Mutating a minibinder against a RiboL-PSP-HEPN protein

The target is a RiboL-PSP-HEPN domain-containing protein from Desulfobacter sp.

Target sequence, possibly a single domain: MDIEFFLKERTKFTRYFHENASKPFIGIMNAIDNGDSPYNDPPYSEDGEPPFLNEWLEANDAYNSVGLASLSMLSSALQLYLSCWADRFERIDKPLKRTNKKGWLYAYKKITENFGVDYSQCPVDFEVIEQIVLARNRTQHEEDITSNRIQHSKKDLSRHPSPHFVSDLDMKTLLKDDNSWWMMPQVYIDKKKLEDTVQVIEKFCFWLEREYERILTPN

Starting minibinder: MKDLEKIFKAAEKVVKKLKEAIESGEGDEEEDEQLIKEFKKLMKQIKEEIDEISDDDDEEANEERKPLYRAYYQMKKLLVKFEKLLKEKK

Predicted complex (target, then binder):
Amino acid sequence: MDIEFFLKERTKFTRYFHENASKPFIGIMNAIDNGDSPYNDPPYSEDGEPPFLNEWLEANDAYNSVGLASLSMLSSALQLYLSCWADRFERIDKPLKRTNKKGWLYAYKKITENFGVDYSQCPVDFEVIEQIVLARNRTQHEEDITSNRIQHSKKDLSRHPSPHFVSDLDMKTLLKDDNSWWMMPQVYIDKKKLEDTVQVIEKFCFWLEREYERILTPN
Amino acid sequence: MKDLEKIFKAAEKVVKKLKEAIESGEGDEEEDEQLIKEFKKLMKQIKEEIDEISDDDDEEANEERKPLYRAYYQMKKLLVKFEKLLKEKK
Repeated sequence: MDIEFFLKERTKFTRYFHENASKPFIGIMNAIDNGDSPYNDPPYSEDGEPPFLNEWLEANDAYNSVGLASLSMLSSALQLYLSCWADRFERIDKPLKRTNKKGWLYAYKKITENFGVDYSQCPVDFEVIEQIVLARNRTQHEEDITSNRIQHSKKDLSRHPSPHFVSDLDMKTLLKDDNSWWMMPQVYIDKKKLEDTVQVIEKFCFWLEREYERILTPN
Repeated sequence: MKDLEKIFKAAEKVVKKLKEAIESGEGDEEEDEQLIKEFKKLMKQIKEEIDEISDDDDEEANEERKPLYRAYYQMKKLLVKFEKLLKEKK
């Protein structure tokens, strides 16, 4: 019960953070597009290039960085929930091994399975959970300073060929066939995608909470 | 969004042709220049699409413009690279 409350408080904060931290960058993109100050006097362009192209793209990259930071917050909330979930069994039983070569998510998956959780009954796509954890790893490795573009790497796409954090257009164009060499798909996290992700995390954790109750509840 | 998919497919086709021309070392200067001109025409179309997008929702308009801005920038980078490589081919 108390860990369900803490989970919801952390997801509530993540929504708050994303909404408020992304607003300035949405505002910059809108100001450029509308020709509002300070973008009301575009530089002369012989080639007909979109005005303030680099500034627009920097704002978009910053917006996507807020999205990645938000996914990192969700990944940390999940890790904390699973730690608390496992703590309950250590108070009753023996210490649990919470690490392995494949990372903490796999270790906790094994712990929960050993206590009787059946992942064939998982109400969410576990590949989405895996991709949320991967997003945290990218944030912890820092972005490439020479590129503000937050893109799916070839390594990430080999692991998840149909990534969850991709736009409909990128799915239909860049992920179809061998198109990725000219432009890599962008990591896509808007307000709707973030809300869907929060619901996946909450649904997964609430399912595990019910499983904990089932496993430890006397007849 | 259907128009965006057509533009992306056309861009991919021209990029593949330019890559083949560079890798083979074959093709004449006029054919290479026509491919570059076609590439620039697609960039202009993308800019026109950026200018034409309007919407009741600022967030939705930004989502429609994002792929166009990204494509324009990527094509700009590739154009510079291809022009340099085609010049060195000769």

All structures and outcomes here are computed predictions, and none has been measured.

1. The first candidate mutates binder valine 15 to alanine and arginine 70 to glutamine. Val15 rests against target Trp181, while Arg70 forms a salt bridge with target Asp170, hydrogen bonds to the Met184 backbone and touches Gln186. Once both mutations are made, the predicted interaction is weaker than in the starting design, which remains the incumbent, or best so far. No reliable bound arrangement emerges, and either mutation could be responsible.

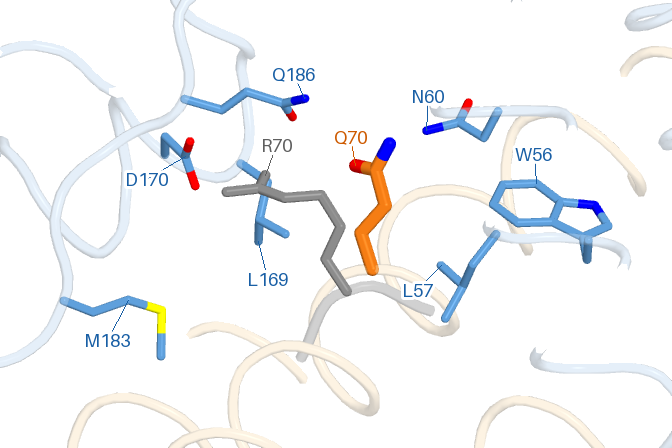
Arginine 70 to glutamine, with the old side chain gray, the new one orange and target residues, including Asp170 and Gln186, blue. Each close-up shows one of several predicted models, with close polar atoms joined by dashes; the description keeps to bonds found in a majority of the models.

2. This candidate changes valine 15 to tyrosine and lysine 47 to phenylalanine. Val15 touches target Trp181, and Lys47, in helix 2, lies along the target loop of Gly48, Glu49 and Pro50. Relative to the incumbent, predicted binding deteriorates. The new contacts are uncertain; crowding by either ring or loss of the positive charge could contribute.

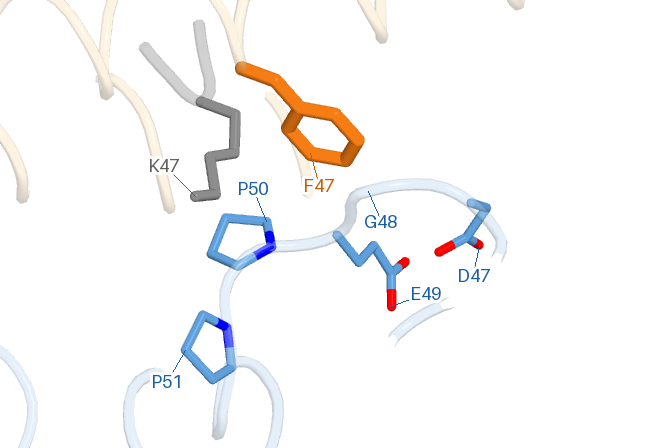
Lysine 47 to phenylalanine, beside target Gly48, Glu49 and Pro50.

3. Arginine 70 to serine alters the helix 3 residue that engages target Asp170, Met184 and Gln186. With this mutation on the binder, computed binding is sharply down. The binder cannot be placed reliably, plausibly because a short, neutral side chain cannot replace arginine's salt bridge or reach the target backbone.

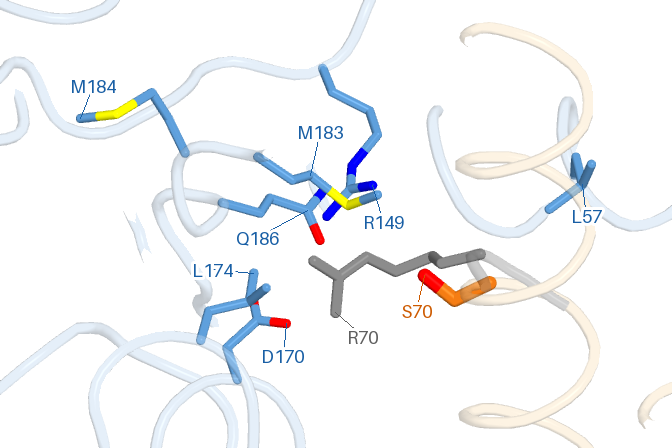
Arginine 70 to serine, with target Asp170, Met184 and Gln186.

4. Alanine 71 to serine adds a hydroxyl to a helix 3 residue that only grazes target Met183. Once it is made, the modelled interaction is severely undermined, and the complex is poorly defined. A polar group may be unwelcome beside the nonpolar methionine, and serine also favors helices less than alanine does.

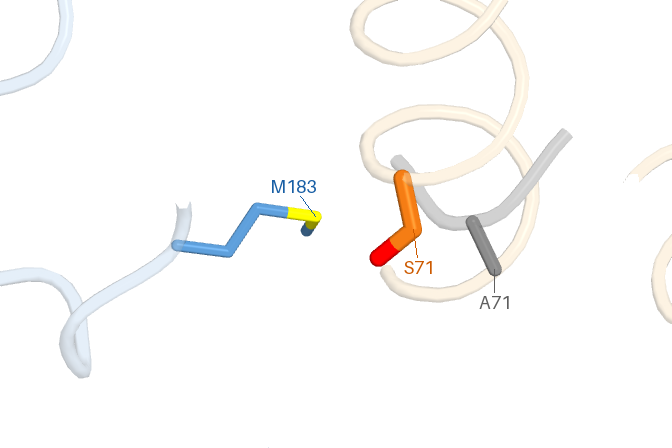
Alanine 71 to serine, next to target Met183.

5. Lysine 47 to methionine changes the side chain lying against target Gly48, Glu49 and Pro50. Relative to the incumbent, predicted binding deteriorates greatly, leaving no dependable contacts to inspect. Methionine is long and flexible like lysine but uncharged, which suggests that this acidic loop prefers a positive neighbor.

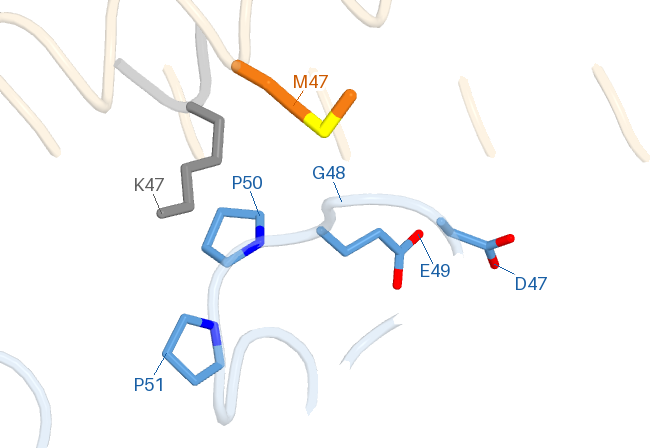
Lysine 47 to methionine, along the target loop from Asp47 to Pro51.

6. Glutamate 12 to isoleucine is paired with methionine 75 to leucine. Glu12, in helix 1, hydrogen bonds to target Asn179, while Met75, in helix 3, brushes target Trp182. With these mutations, computed binding falls far below the incumbent's, and the binder's placement is uncertain. Isoleucine's side chain cannot hydrogen bond, but that loss cannot be separated from the change at position 75.

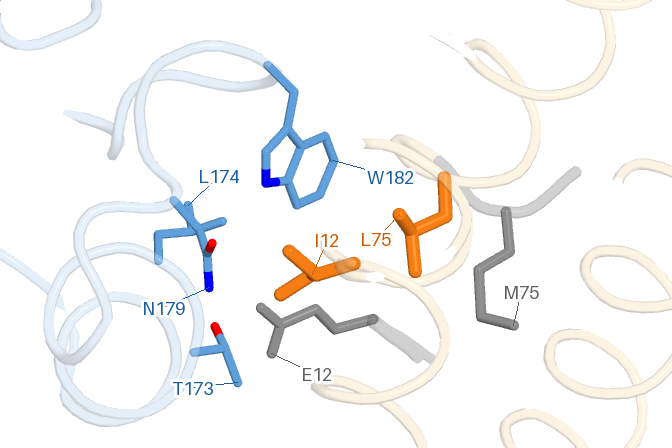
Glutamate 12 to isoleucine and methionine 75 to leucine, with target Asn179 and Trp182.

7. Arginine 70 to glutamine now comes alone, replacing the partner of target Asp170, Met184 and Gln186. Once it is made, the predicted interaction is badly undermined, with no trustworthy complex. Glutamine is longer than serine and can hydrogen bond, so the position probably needs arginine's charge, its full reach or both.

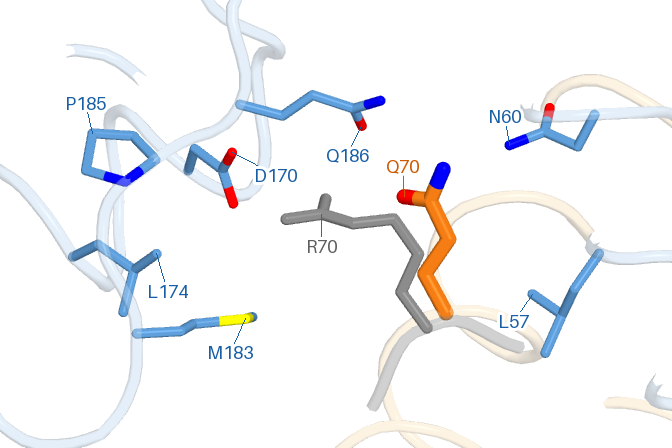
Arginine 70 to glutamine, among target Asp170, Met183 and Gln186.

8. Glutamate 5 to lysine accompanies arginine 70 to glutamine. Glu5, in helix 1, touches target Thr173 and forms a salt bridge with target Lys172, as Arg70 does with Asp170. Relative to the incumbent, modelled binding deteriorates steeply, and the contacts are unresolved. Lys5 might repel target Lys172, but the glutamine mutation causes a large drop by itself.

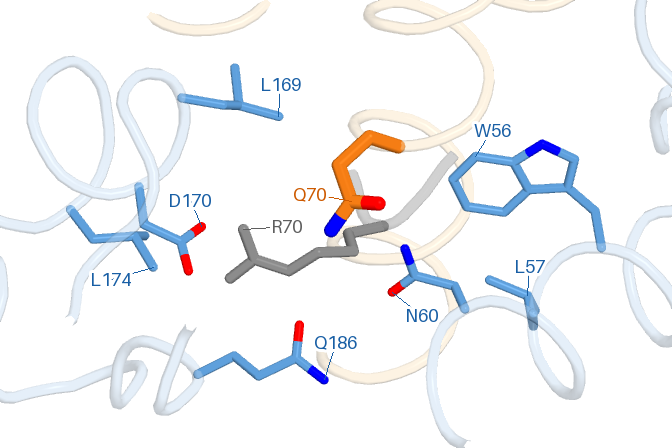
Arginine 70 to glutamine, near target Leu169, Asp170 and Gln186.

9. Glutamate 59 to alanine trims a helix 3 residue in marginal contact with target Tyr63, Asp190 and Lys191. With alanine here, predicted binding is down. Ala59 makes no consistent target contact, although binder Ala11 now meets target Trp182. These small shifts do not readily explain the decline.

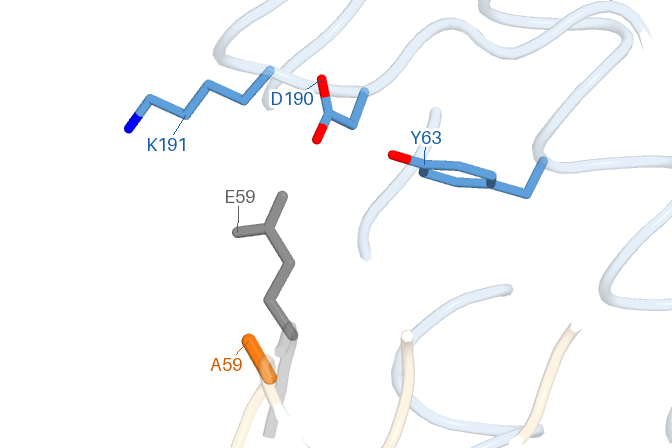
Glutamate 59 to alanine, with target Tyr63, Asp190 and Lys191.

10. Glutamate 63 to asparagine changes a helix 3 residue that leans on and hydrogen bonds to target Tyr188, close to the similarly charged target Asp190. Once it is made, the computed interaction is undermined, and no clear binding arrangement appears. Asparagine removes the charge repulsion but may be too short to reach the target well.

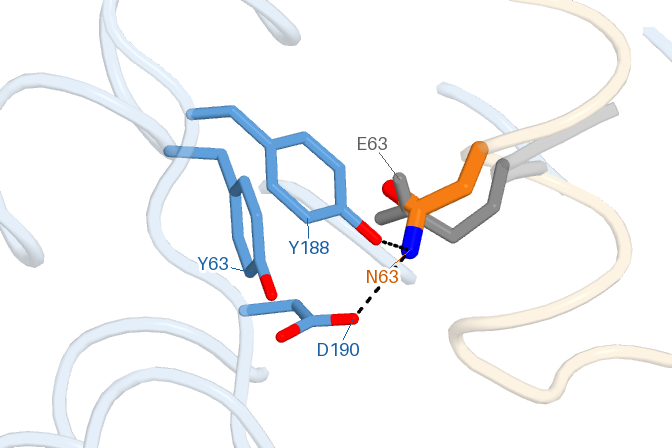
Glutamate 63 to asparagine, near target Tyr188 and Asp190.

11. Glutamate 12 to histidine and glutamate 63 to phenylalanine replace the hydrogen bond partners of target Asn179 and Tyr188, respectively. Relative to the incumbent, predicted binding is essentially unchanged, so neither is kept. His12 preserves the bond to Asn179, while Phe63 contacts target Ile26 instead of Tyr188. Binder Ala11 and Val15 gain contact with target Trp182 as Gln74 loses it, so gains and losses may cancel.

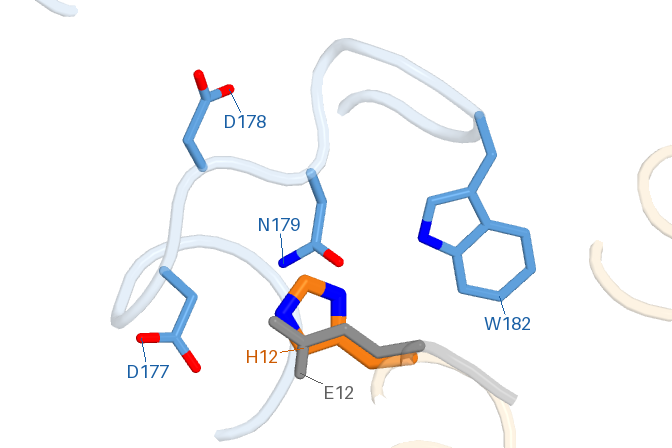
Glutamate 12 to histidine, with target Asp177, Asn179 and Trp182.

12. This candidate changes phenylalanine 8 to valine and tyrosine 73 to histidine. Phe8, in helix 1, nestles among target Leu169, Thr173 and Met183, and Tyr73, in helix 3, meets target Leu57. With both mutations, modelled binding is down and the complex is uncertain. Smaller side chains probably cover less nonpolar surface, though neither mutation can be singled out.

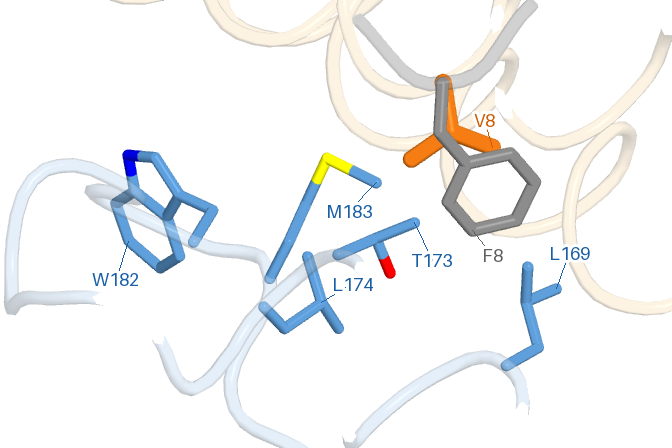
Phenylalanine 8 to valine, among target Leu169, Thr173 and Met183.

13. Alanine 71 to leucine enlarges the residue that grazes target Met183. Once it is made, the predicted interaction is strengthened, and this candidate becomes the incumbent. Leu71 reaches target Trp182, while binder Phe8, Val15 and Arg70 gain contacts with target Leu174, Trp182 and Met183, respectively. Taken with the serine result, this suggests a hydrophobic patch that alanine leaves underfilled.

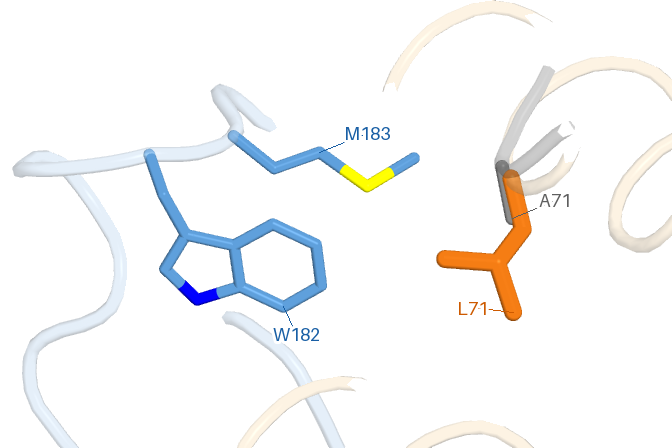
Alanine 71 to leucine, beside target Trp182 and Met183.

14. Glutamate 63 to glycine, made on the Leu71 incumbent, removes the side chain bonded to target Tyr188. Relative to that incumbent, computed binding deteriorates. Gly63 has no lasting target contact, and binder Gln74 loses touch with target Trp182. As with asparagine, lost reach seems to outweigh relief from Asp190, and glycine may also loosen the helix.

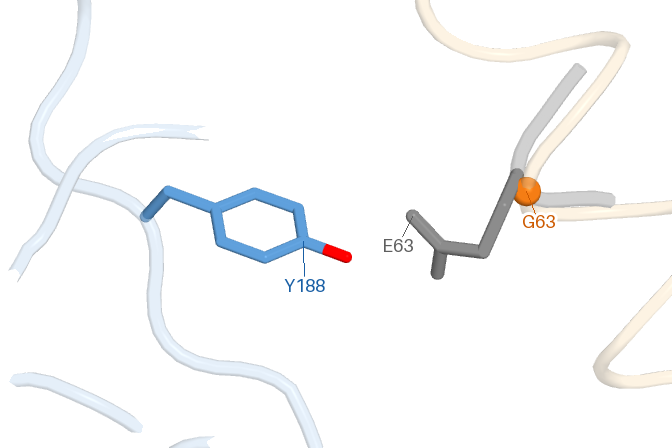
Glutamate 63 to glycine, next to target Tyr188.

15. Lysine 66 to alanine shortens a helix 3 residue lying against target Met29 and Trp56. With this mutation, predicted binding is up, and Ala66 joins Leu71 in the incumbent. Alanine keeps the Trp56 contact. Binder Glu59 gains hydrogen bonds to target Tyr63 and the Lys191 backbone, and Glu12 gains one to target Asn179, though some contacts elsewhere disappear. A small, helix-favoring residue may let the binder settle more comfortably.

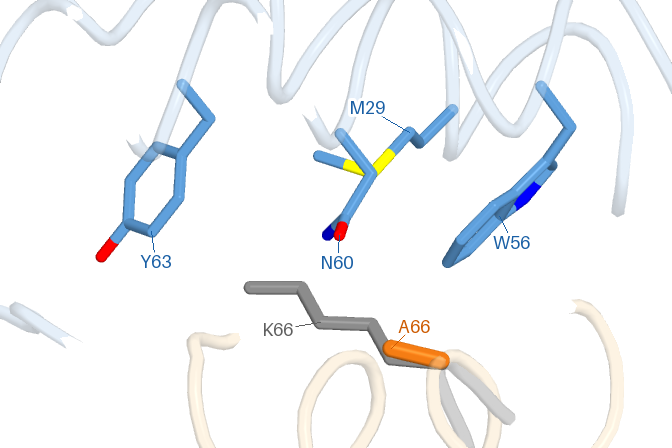
Lysine 66 to alanine, with target Met29, Trp56, Asn60 and Tyr63.

16. Valine 15 to alanine reduces a helix 1 side chain that now touches target Trp181 and Trp182. Once it is made, the modelled interaction is about the same as in the incumbent, which keeps its valine. Ala15 retains only Trp181, and binder Leu78 also reaches that ring, perhaps compensating. Binder Glu63 loses its hold on target Tyr188 without evident cost.

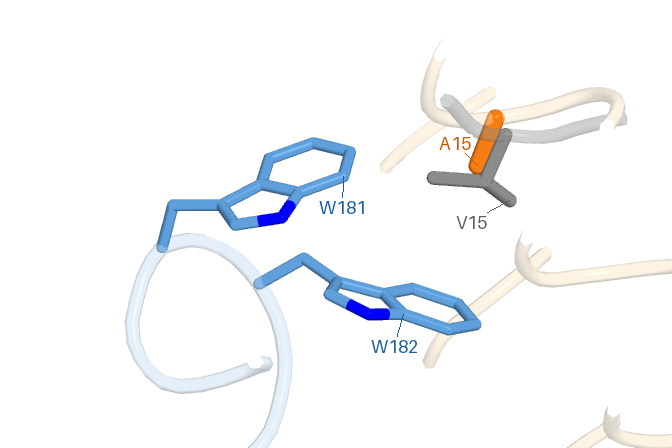
Valine 15 to alanine, beside target Trp181 and Trp182.

17. Isoleucine 50 to valine trims a helix 2 residue that just skims target Pro50. Relative to the incumbent, predicted binding persists roughly unchanged, and the mutation is not retained. Val50 makes no regular target contact, which fits a peripheral role. Binder Arg70 gains a salt bridge to target Asp61, while hydrogen bonds to target Asn179 and Tyr188 are lost.

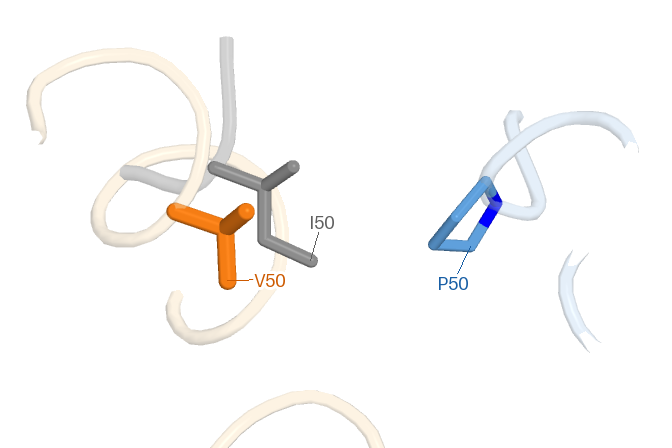
Isoleucine 50 to valine, near target Pro50.

18. Glutamate 63 to glutamine comes with proline 67 to phenylalanine, both in helix 3. Glu63 bonds to target Tyr188 near Asp190, and Pro67 touches target Leu169. With the pair on the binder, computed binding is up, and both are kept. Gln63 preserves the Tyr188 bond without the negative charge and adds contact with target Ser167, while Phe67 spans target Leu169 and Thr173. Binder Arg70 regains its bond to the target Met184 backbone, though Glu59 loses its hydrogen bonds. Less repulsion, fuller packing and a more regular helix could each contribute, but neither mutation is tested alone.

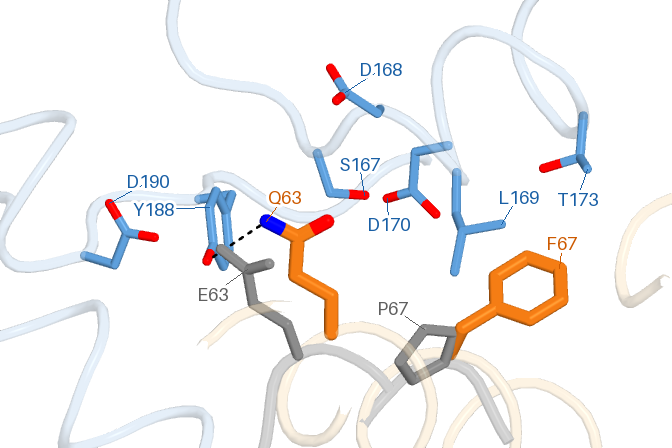
Glutamate 63 to glutamine and proline 67 to phenylalanine, with target Ser167, Leu169, Thr173 and Tyr188.

The best design overall carries glutamate 63 to glutamine, lysine 66 to alanine, proline 67 to phenylalanine and alanine 71 to leucine. It is predicted to bind far better than the start, with a confidently modelled interface.

Final sequence: MKDLEKIFKAAEKVVKKLKEAIESGEGDEEEDEQLIKEFKKLMKQIKEEIDEISDDDDEEANQERAFLYRLYYQMKKLLVKFEKLLKEKK

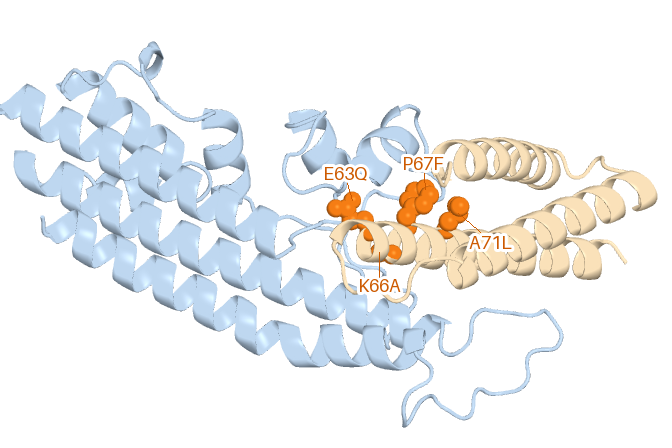
The whole final complex, with the target pale blue, the binder pale orange and side chains that differ from the start as orange spheres.

The predictions favor a binder whose helix 3, helped by helix 1, lays hydrophobic side chains against target Leu169, Trp181, Trp182 and Met183. Leucine at 71 helps on its own, while Phe8 and Phe67 supply aromatic packing, although each is varied only alongside another mutation. Binder Tyr69 and Tyr72 cover target Pro50 and Leu53, and Arg65 and Lys76 pair with target Asp33 and Glu49; these positions are untested.

The modelled interface also favors arginine at 70, facing target Asp170, and lysine at 47, beside the acidic loop. Alanine is preferred to lysine at 66, and glutamate to alanine at 59. Position 63 appears to suit a side chain long enough to reach the target, such as glutamine, whereas positions 15 and 50 tolerate modest trimming. The predictions argue against neutral replacements at 47 or 70, serine at 71, and short residues at 63.